# Designing a nanobody against a CENP-V/GFA domain-containing protein

The target is a CENP-V/GFA domain-containing protein from Xylariales.

Target sequence: MSTRTGSCLCGSIKVVIQGAPVSTNICHCTSCQKSTGAAFASLAAFKASEITYTESEPSILKTYDDTSSESGRLVKRKFCGRCGSPVGGSREGFEEFSIVPIGILEGDKSDLKPPVELFHKSKIDWIPTLEGSQLFETLPPTP

Starting nanobody, numbered sequentially like the target: EVQLVESGGGVVQPGGSLRLSCVASRINLSNYNIAWYRQTPGNQRDWLATILSNGIAIYADSVKGRFTVSRDNAKNTVYLQMNSLRPEDTALYYCRDLYTGYWGQGTLVTVSS

The two are predicted to dock like this:
């Protein structure tokens, strides 16, 4: 059984994850750039039932309901109300998963290498793509 | 409109094996991340394994070592090979596209003596 931990920058929010990631990806969309303040987001999905957030005080874990995503789906973005760190989220239609920015996780992350880059149309031009990754202009085509 | 169709379910004795198939129509599965789930009555669907578009497979701890996910792009098919089956593996099994959220119709696996 895999167990990993993480925290926001100030330590007020901690996360414990029991289990393997379900998927991993890089996302270049402008919402991910803004919500992380980075050139892209590096994300891992885990079963929501296997992830636990703890707060050092009540209501410090905040949720922003993002209705502006290019995918058209509601994205609930979790962040620390003290330090602002993005600590997770969920996407409409996929609520059984928690999406975690891997930068808050501790320890070895070799199992989190993303084989997929999403929203390549929005990638900042001087950021290279990962060797061997599969690139999508936005999301994979609908079935 | 059905996009994914599971097959290969059936009745098998404990310790046996089955191979499930997920066949896509109207899309090329080589561009998709496909996951297998199962559901027992009264419970939510439980994630088992994902095969990514590049062929990398990721497994839930509960099935690692017993189940293998693979793809055959020429047949536009994703497989779930289930070995060493136990009565608790009895469930309705689904494949799902992890980007759009579309489900297949499900195929029933029953493990009993």
């Amino acid at each position: 059984m895999s167990t990993r931990t993480g925290s926001c920058l100030c330590g007020s929010i901690k996360v414990v994850i029991q289990g393997a990631p379900v998927s991993t990806n890089i996302c270049h969309c402008t919402s991910c750039q803004k919500s992380t303040g980075a050139a892209f987001a590096s994300l891992a999905a885990f079963k929501a039932s296997e992830i636990t957030y703890t707060e050092s005080e009540p209501s410090i874990l905040k949720t922003y309901d993002d209705t502006s995503s290019e995918s058209g789906r509601l994205v609930k973005r979790k962040f620390c109300g003290r330090c602002g760190s993005p600590v997770g989220g969920s996407r409409e239609g996929f609520e059984e998963f928690s999406i975690v920015p891997i930068g808050i996780l501790e320890g070895d992350k070799s199992d989190l290498k993303p084989p997929v880059e999403l929203f390549h149309k929005s990638k900042i031009d001087w950021i290279p793509t990962l060797e061997g990754s599969q690139l999508f202009e936005t999301l994979p085509p609908t079935p | 409109e059905v996009q994914l169709v599971e097959s290969g379910g059936g009745v098998v004795q404990p310790g046996g094996s089955l191979r499930l198939s997920c066949v896509a129509s109207r899309i090329n599965l080589s561009n998709y991340n496909i996951a297998w789930y199962r559901q027992t009555p009264g419970n939510q669907r439980d994630w088992l394994a994902t095969i990514l578009s590049n062929g990398i497979a990721i497994y839930a701890d509960s099935v690692k070592g017993r189940f293998t996910v693979s793809r055959d792009n020429a047949k536009n098919t994703v497989y779930l090979q289930m070995n060493s089956l136990r009565p608790e593996d009895t469930a309705l099994y689904y494949c799902r596209d992890l980007y759009t959220g579309y489900w297949g119709q499900g195929t029933l696996v029953t493990v009993s003596s």

All structures and binding outcomes here come from computation, and none has been measured.

## Trial 1

If the binder's Tyr99, in CDR3, changes to Asp, would you expect stronger or weaker binding?

Prediction: Weaker. Neither version docks convincingly, so contacts cannot explain the drop. The starting design remains the reference, the best design so far.

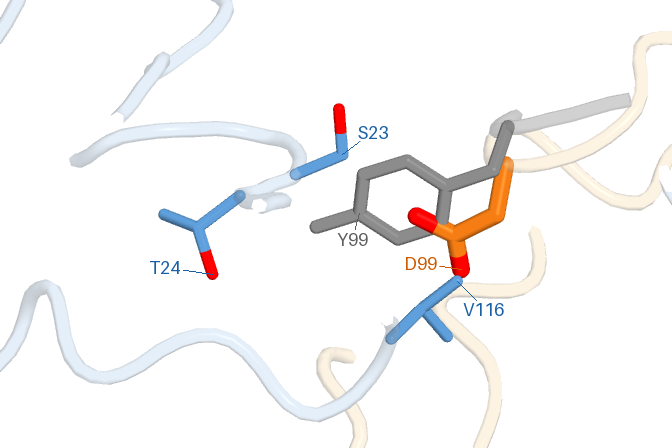
Tyr99 to Asp near target Ser23, Thr24 and Val116, with the old binder overlaid on the new pose (old side chain gray, new orange, target blue). Throughout, dashed lines are the polar contacts of just the one model drawn; only those that persist from model to model count as bonds in the text.

## Trial 2

Is Asn31 to Gly, in CDR1, a predicted upgrade?

Prediction: No, more of a sidegrade. The binder's placement is uncertain with or without this side chain, and Asn31 stays.

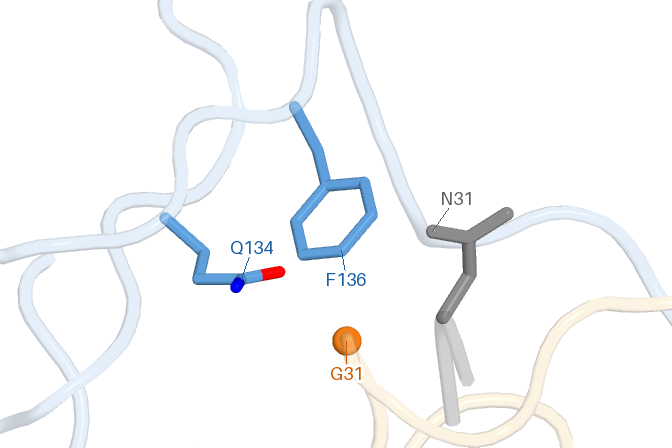
Asn31 to Gly, with target Gln134 and Phe136.

## Trial 3

Rank Thr100 to Tyr, in CDR3, against the reference: which is modelled to bind more strongly?

Prediction: The variant, by far. A credible pose appears. Tyr100 rests against the target's Leu139, Pro140 and Thr142 and hydrogen-bonds to the Pro140 backbone, while its own backbone bonds to target Arg73. A broad ring with a polar tip probably grips this proline-rich tail as the short threonine cannot. The variant becomes the reference.

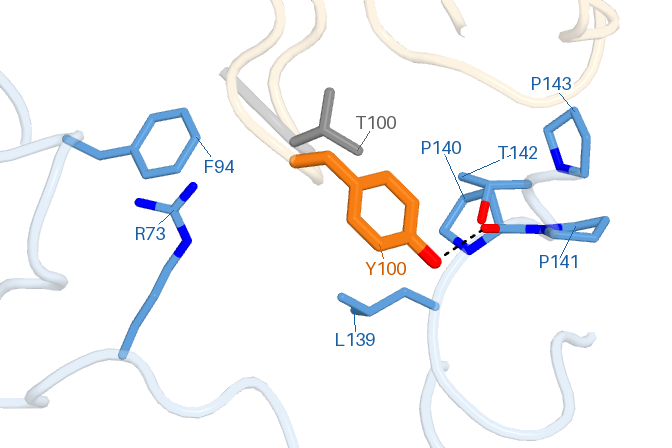
Thr100 to Tyr, with target Arg73, Leu139, Pro140 and Thr142.

## Trial 4

How would you characterise the computed effect of Asn54 to Trp, in CDR2?

Prediction: Unfavourable; binding suffers. Asn54 lies against the target's Pro115, whereas the tryptophan variant has no reliable pose. Its double ring may be too bulky here. Asn54 stays.

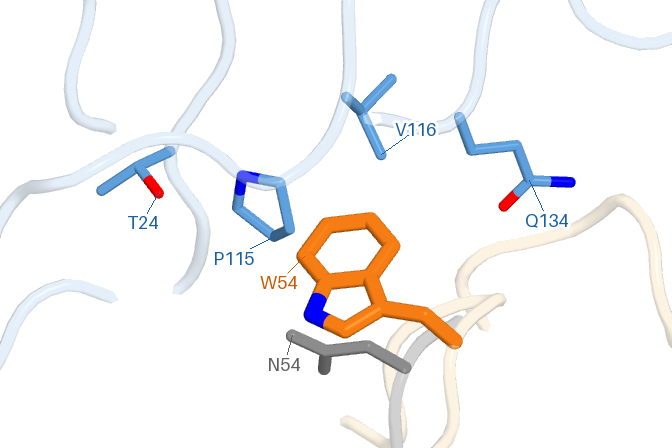
Asn54 to Trp, with target Pro115 and Val116.

## Trial 5

What net effect do you expect from Leu98 to Asn together with Tyr99 to Trp, both in CDR3?

Prediction: A large net loss in binding. In the reference, both backbones hydrogen-bond to the target's Arg91, and Tyr99 touches target Leu118 and Pro140. The variant cannot be placed with confidence. Neither change can be blamed individually, and both are dropped.

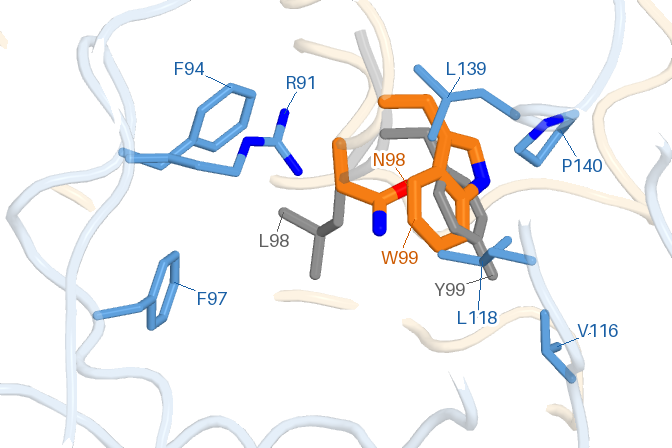
Leu98 to Asn and Tyr99 to Trp, with target Arg91, Leu118 and Pro140.

## Trial 6

Is Leu52 to Thr, in CDR2, predicted to strengthen or weaken binding?

Prediction: Neither; it stays about the same. Leu52 touches the target's Ser23 and Pro115, while the shorter threonine makes no lasting contact. Binder Ile58 also leaves target Pro21. These contacts seem to contribute little, but without a gain the reference stands.

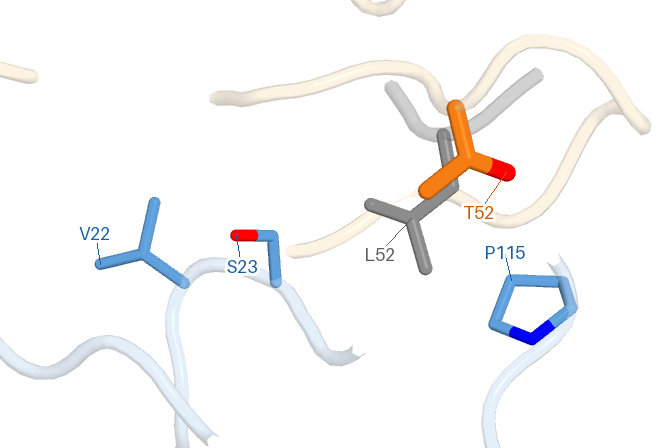
Leu52 to Thr, with target Ser23 and Pro115.

## Trial 7

If Asn33, in CDR1, changes to Tyr, would you expect a stronger or weaker binder?

Prediction: Much stronger. Asn33 only grazes the target's Ser23. Tyrosine settles against Ser23, Asn25, Pro115 and Val116 and hydrogen-bonds to the Thr24 backbone. Binder Tyr99 also gains a hydrogen bond to target Asn25. The ring appears to fill vacant space while carrying its hydroxyl to a polar partner. This is the new reference.

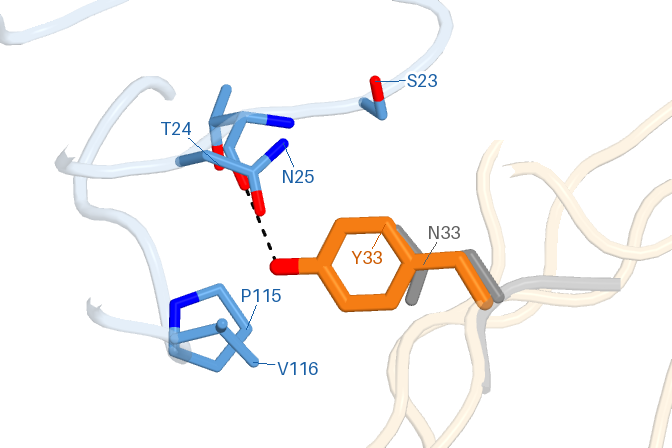
Asn33 to Tyr, with target Ser23, Thr24, Asn25, Pro115 and Val116.

## Trial 8

Is Asn31 to Tyr combined with Tyr33 to Phe a predicted upgrade?

Prediction: No, a downgrade. Asn31 touches the target's Phe136 and hydrogen-bonds to Gln134; Tyr31 trades that bond for contact with Pro141. Phe33 keeps target Ser23, Pro115 and Val116 but loses Asn25 and the Thr24 bond. Binder Tyr99 loses its Asn25 bond too. The lost hydrogen bonds may explain the result, though this trial cannot separate the two changes. Neither is kept.

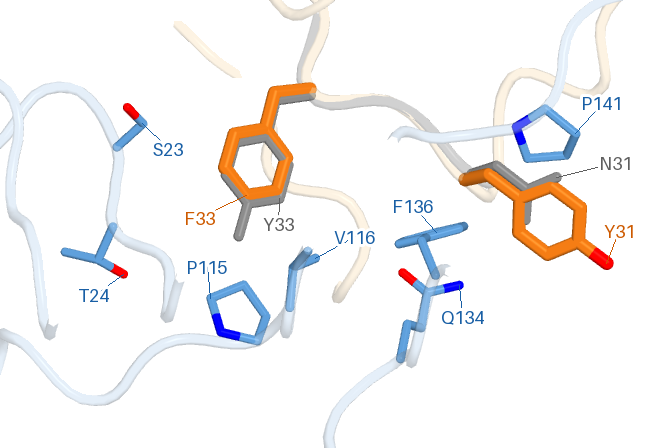
Asn31 to Tyr and Tyr33 to Phe, with target Ser23, Thr24, Gln134 and Phe136.

## Trial 9

Rank Asn31 to Tyr alone against the reference: which is modelled to bind more strongly?

Prediction: The reference, which stays. Tyr31 again meets the target's Phe136 and Pro141 at the expense of the Gln134 bond, and binder Tyr99 again loses its bond to target Asn25. With the rest of the binder as it stands, the extra ring contact apparently does not repay those losses.

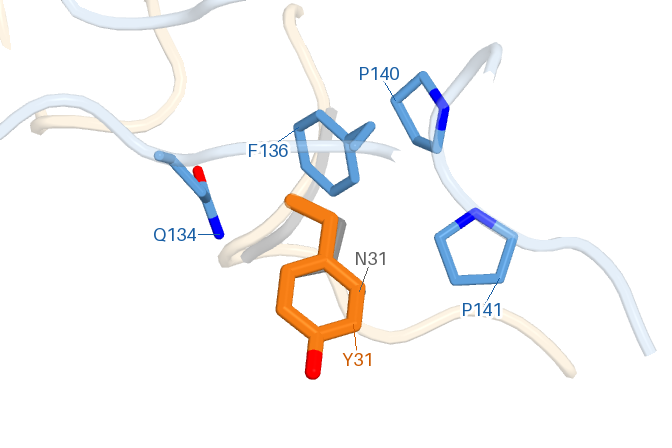
Asn31 to Tyr, with target Gln134, Phe136 and Pro141.

## Trial 10

How would you characterise the computed effect of Leu98 to Glu?

Prediction: Highly unfavourable, and the change is dropped. Leu98 bonds to the target's Arg91 through its backbone, which glutamate could also do, yet the pose becomes unreliable. Contacts do not explain this. Since the Asn98 variant also loses its pose, the loop may need a nonpolar side chain here.

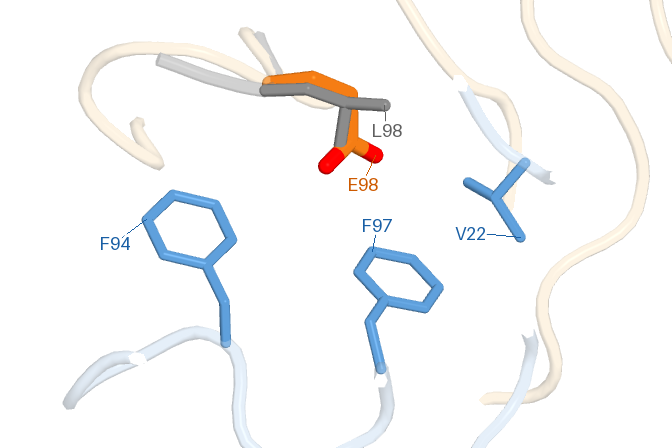
Leu98 to Glu, with the variant overlaid on the earlier design's pose beside target Val22, Phe94 and Phe97.

## Trial 11

What net effect do you expect from Tyr99 to Asn?

Prediction: A large net loss in binding. Tyr99 hydrogen-bonds to the target's Asn25, bonds to Arg91 through its backbone and lies against Leu118 and Pro140. With asparagine, no dependable pose remains. A small polar group probably cannot span those partners, so Tyr99 stays.

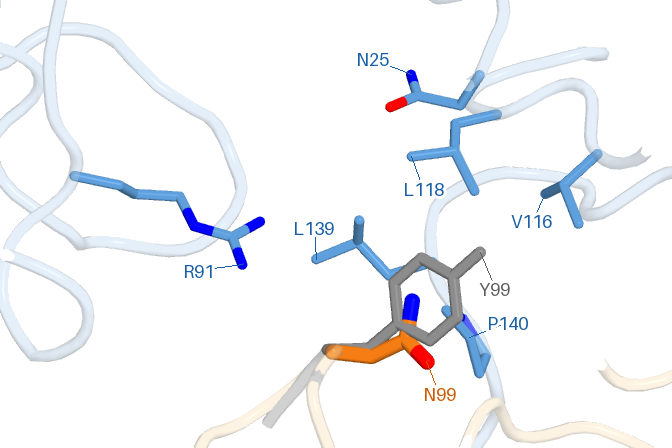
Tyr99 to Asn, with target Asn25, Arg91, Leu118 and Pro140.

## Trial 12

Is Ser53 to Ile, in CDR2, predicted to strengthen or weaken binding?

Prediction: It weakens it greatly. Ser53 hydrogen-bonds to the target's Gln134. Isoleucine touches Val116, Gln134 and Phe136 but cannot make that bond, and binder Leu52 slips off target Ser23. More contact need not help: this site seems to favour a small side chain with a hydroxyl. The reference stands.

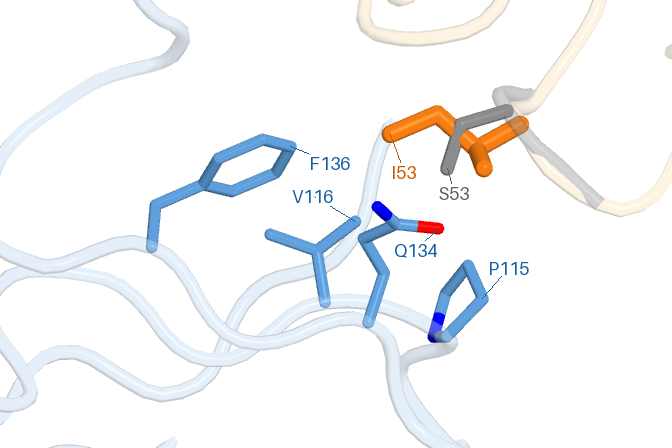
Ser53 to Ile, with target Val116, Gln134 and Phe136.

## Trial 13

If Tyr32, in CDR1, changes to Asp, would you expect stronger or weaker binding?

Prediction: Much weaker. Tyr32 leans on the target's Pro140 and hydrogen-bonds to the Pro141 backbone, whereas the aspartate variant fails to dock convincingly. Aromatic rings pair well with proline, and a short, charged group is probably a poor substitute. Tyr32 stays.

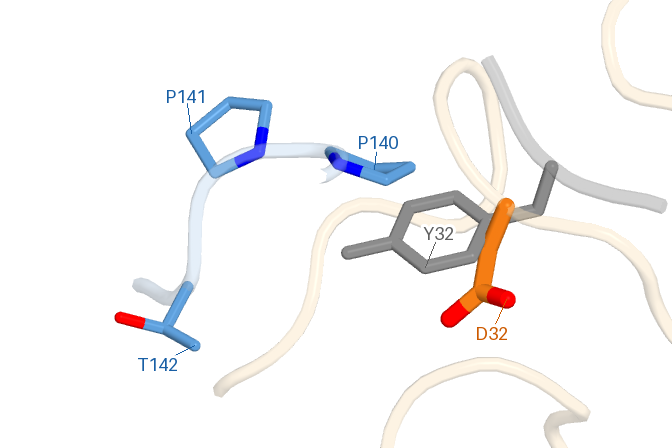
Tyr32 to Asp, with target Pro140, Pro141 and Thr142.

## Trial 14

Is Tyr33 to Leu a predicted upgrade?

Prediction: No, a steep downgrade. Of tyrosine's target partners, leucine keeps only Ser23. Binder Thr50 and Tyr99 also lose their hydrogen bonds to the target's Val22 backbone and Asn25, respectively. Hydrophobicity alone seems insufficient without the ring's reach and hydroxyl. The change is dropped.

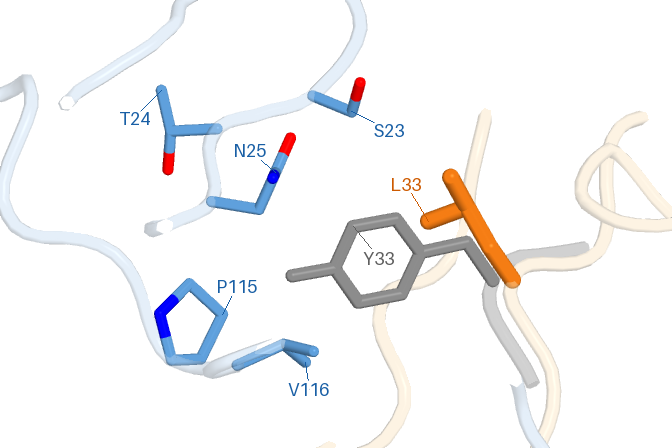
Tyr33 to Leu, with target Ser23, Asn25, Pro115 and Val116.

## Trial 15

Rank Tyr33 to Glu against the reference: which is modelled to bind more strongly?

Prediction: The reference, which stays. Glutamate hydrogen-bonds to the target's Ser23 but gives up Thr24, Asn25, Pro115 and Val116, and binder Tyr99 loses its Asn25 bond. The new polar link may soften the loss compared with leucine, but it does not replace the ring.

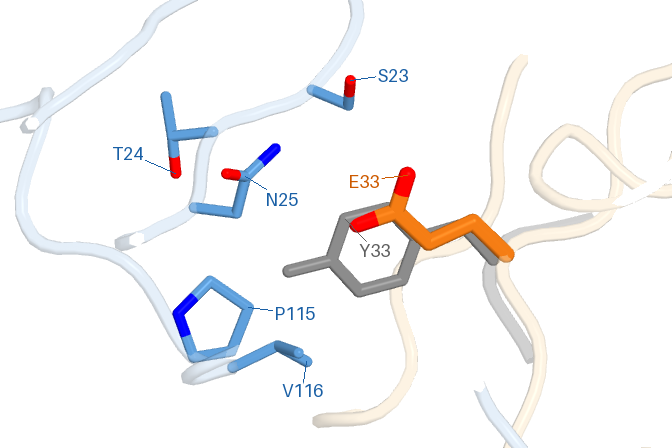
Tyr33 to Glu, with target Ser23, Thr24, Pro115 and Val116.

## Trial 16

How would you characterise the computed effect of Tyr33 to Phe alone?

Prediction: Unfavourable; binding suffers. The ring still meets the target's Ser23, Pro115 and Val116, but the Asn25 contact and Thr24 backbone bond disappear, as does binder Tyr99's bond to Asn25. Only a hydroxyl has been removed, which suggests that it matters alongside the ring. Tyr33 stays.

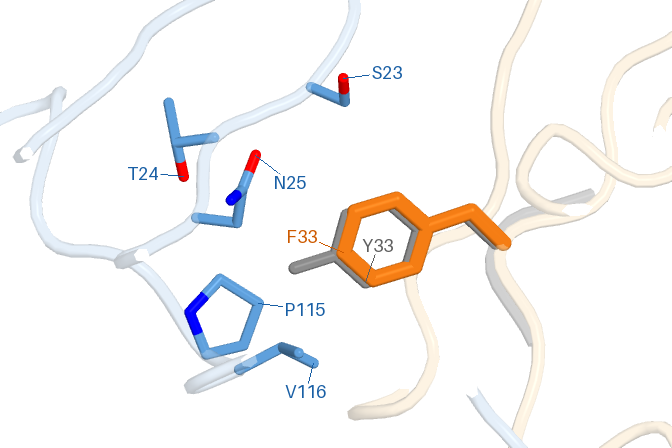
Tyr33 to Phe, with target Ser23, Thr24, Asn25 and Pro115.

## Trial 17

What net effect do you expect from Asn31 to Tyr together with Ser53 to Thr?

Prediction: A net gain in binding, and both changes enter the reference. Tyr31 again exchanges the bond to target Gln134 for contact with Pro141, keeping Phe136. Thr53 preserves serine's Gln134 bond and adds contact with target Val116, plausibly through its methyl group. Binder Ile27 reaches target Pro143, while binder Leu52 leaves target Ser23. This time binder Tyr99 keeps its Asn25 bond.

Tyr31 alone is unfavourable, so Thr53 seems to tip the balance. Without a trial of Thr53 alone, it is unclear whether Tyr31 contributes.

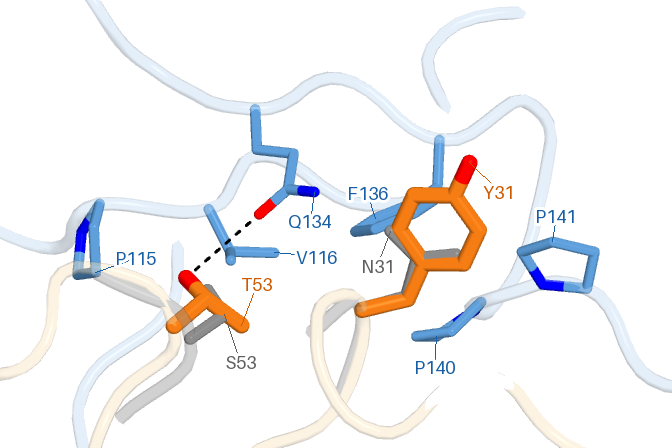
Asn31 to Tyr and Ser53 to Thr, with target Val116, Gln134, Phe136 and Pro141.

## Trial 18

Is Ile58 to Ser, in CDR2, predicted to strengthen or weaken binding?

Prediction: It strengthens it. Ile58 only brushes the target's Ala20, Pro21 and Val22, whereas serine hydrogen-bonds to the Pro21 backbone. Binder Leu52 regains target Ser23, binder Thr53 nestles against target Gln134, and binder Tyr102 bonds to target Thr142. A small polar group may let the loop seat more closely. The change is kept.

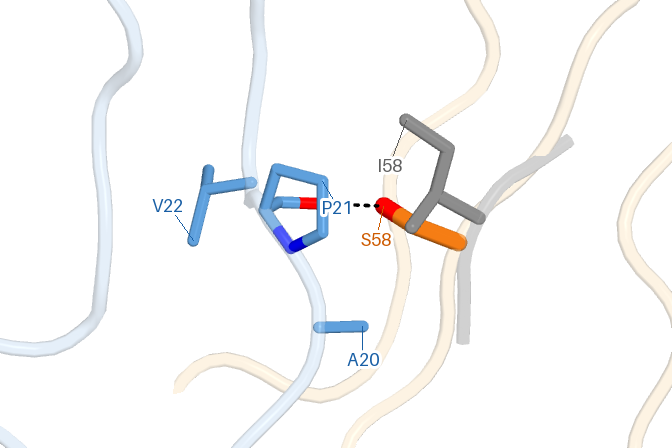
Ile58 to Ser, with target Ala20, Pro21 and Val22.

## What this target wants

The best design carries Asn31 to Tyr, Asn33 to Tyr, Ser53 to Thr, Ile58 to Ser and Thr100 to Tyr. It has a confident modelled interface and is predicted to bind far better than the start.

Final sequence: EVQLVESGGGVVQPGGSLRLSCVASRINLSYYYIAWYRQTPGNQRDWLATILTNGIASYADSVKGRFTVSRDNAKNTVYLQMNSLRPEDTALYYCRDLYYGYWGQGTLVTVSS

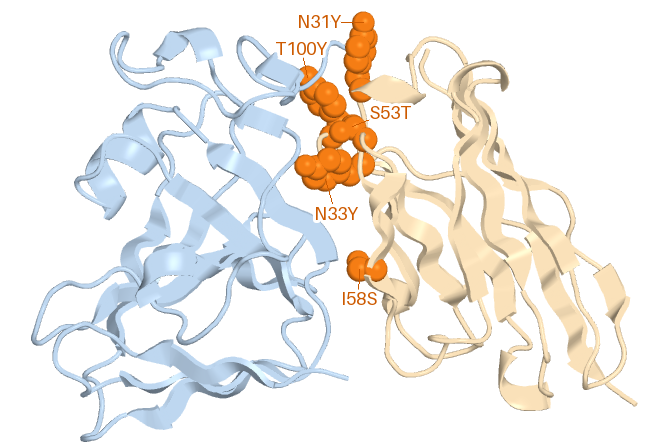
The final complex, with the target pale blue, the binder pale orange and the changed side chains as orange spheres.

The predictions favour tyrosines that combine ring contact with hydrogen bonding. Binder Tyr32 and Tyr100 hold the target's tail around Pro140. Binder Tyr33 links the target's Ser23–Asn25 strand to Pro115 and Val116, and binder Tyr99 spans target Asn25, Arg91, Leu118 and Pro140.

In CDR2, they favour small hydroxyl-bearing side chains: Thr53 facing target Gln134 and Ser58 facing the target's Pro21 backbone. Position 52 tolerates leucine or threonine, while Tyr31 is supported only alongside Thr53. Other modelled contacts go untested, including binder Trp47 against target Val22 and Phe97, and salt bridges from binder Asp46 and Arg96 to target Lys47 and Glu96, respectively.

The predictions disfavour replacing the tyrosines at binder positions 32, 33 and 99, even with phenylalanine at 33. They also count against polar or charged replacements for Leu98, isoleucine at 53 and a bulky tryptophan at 54.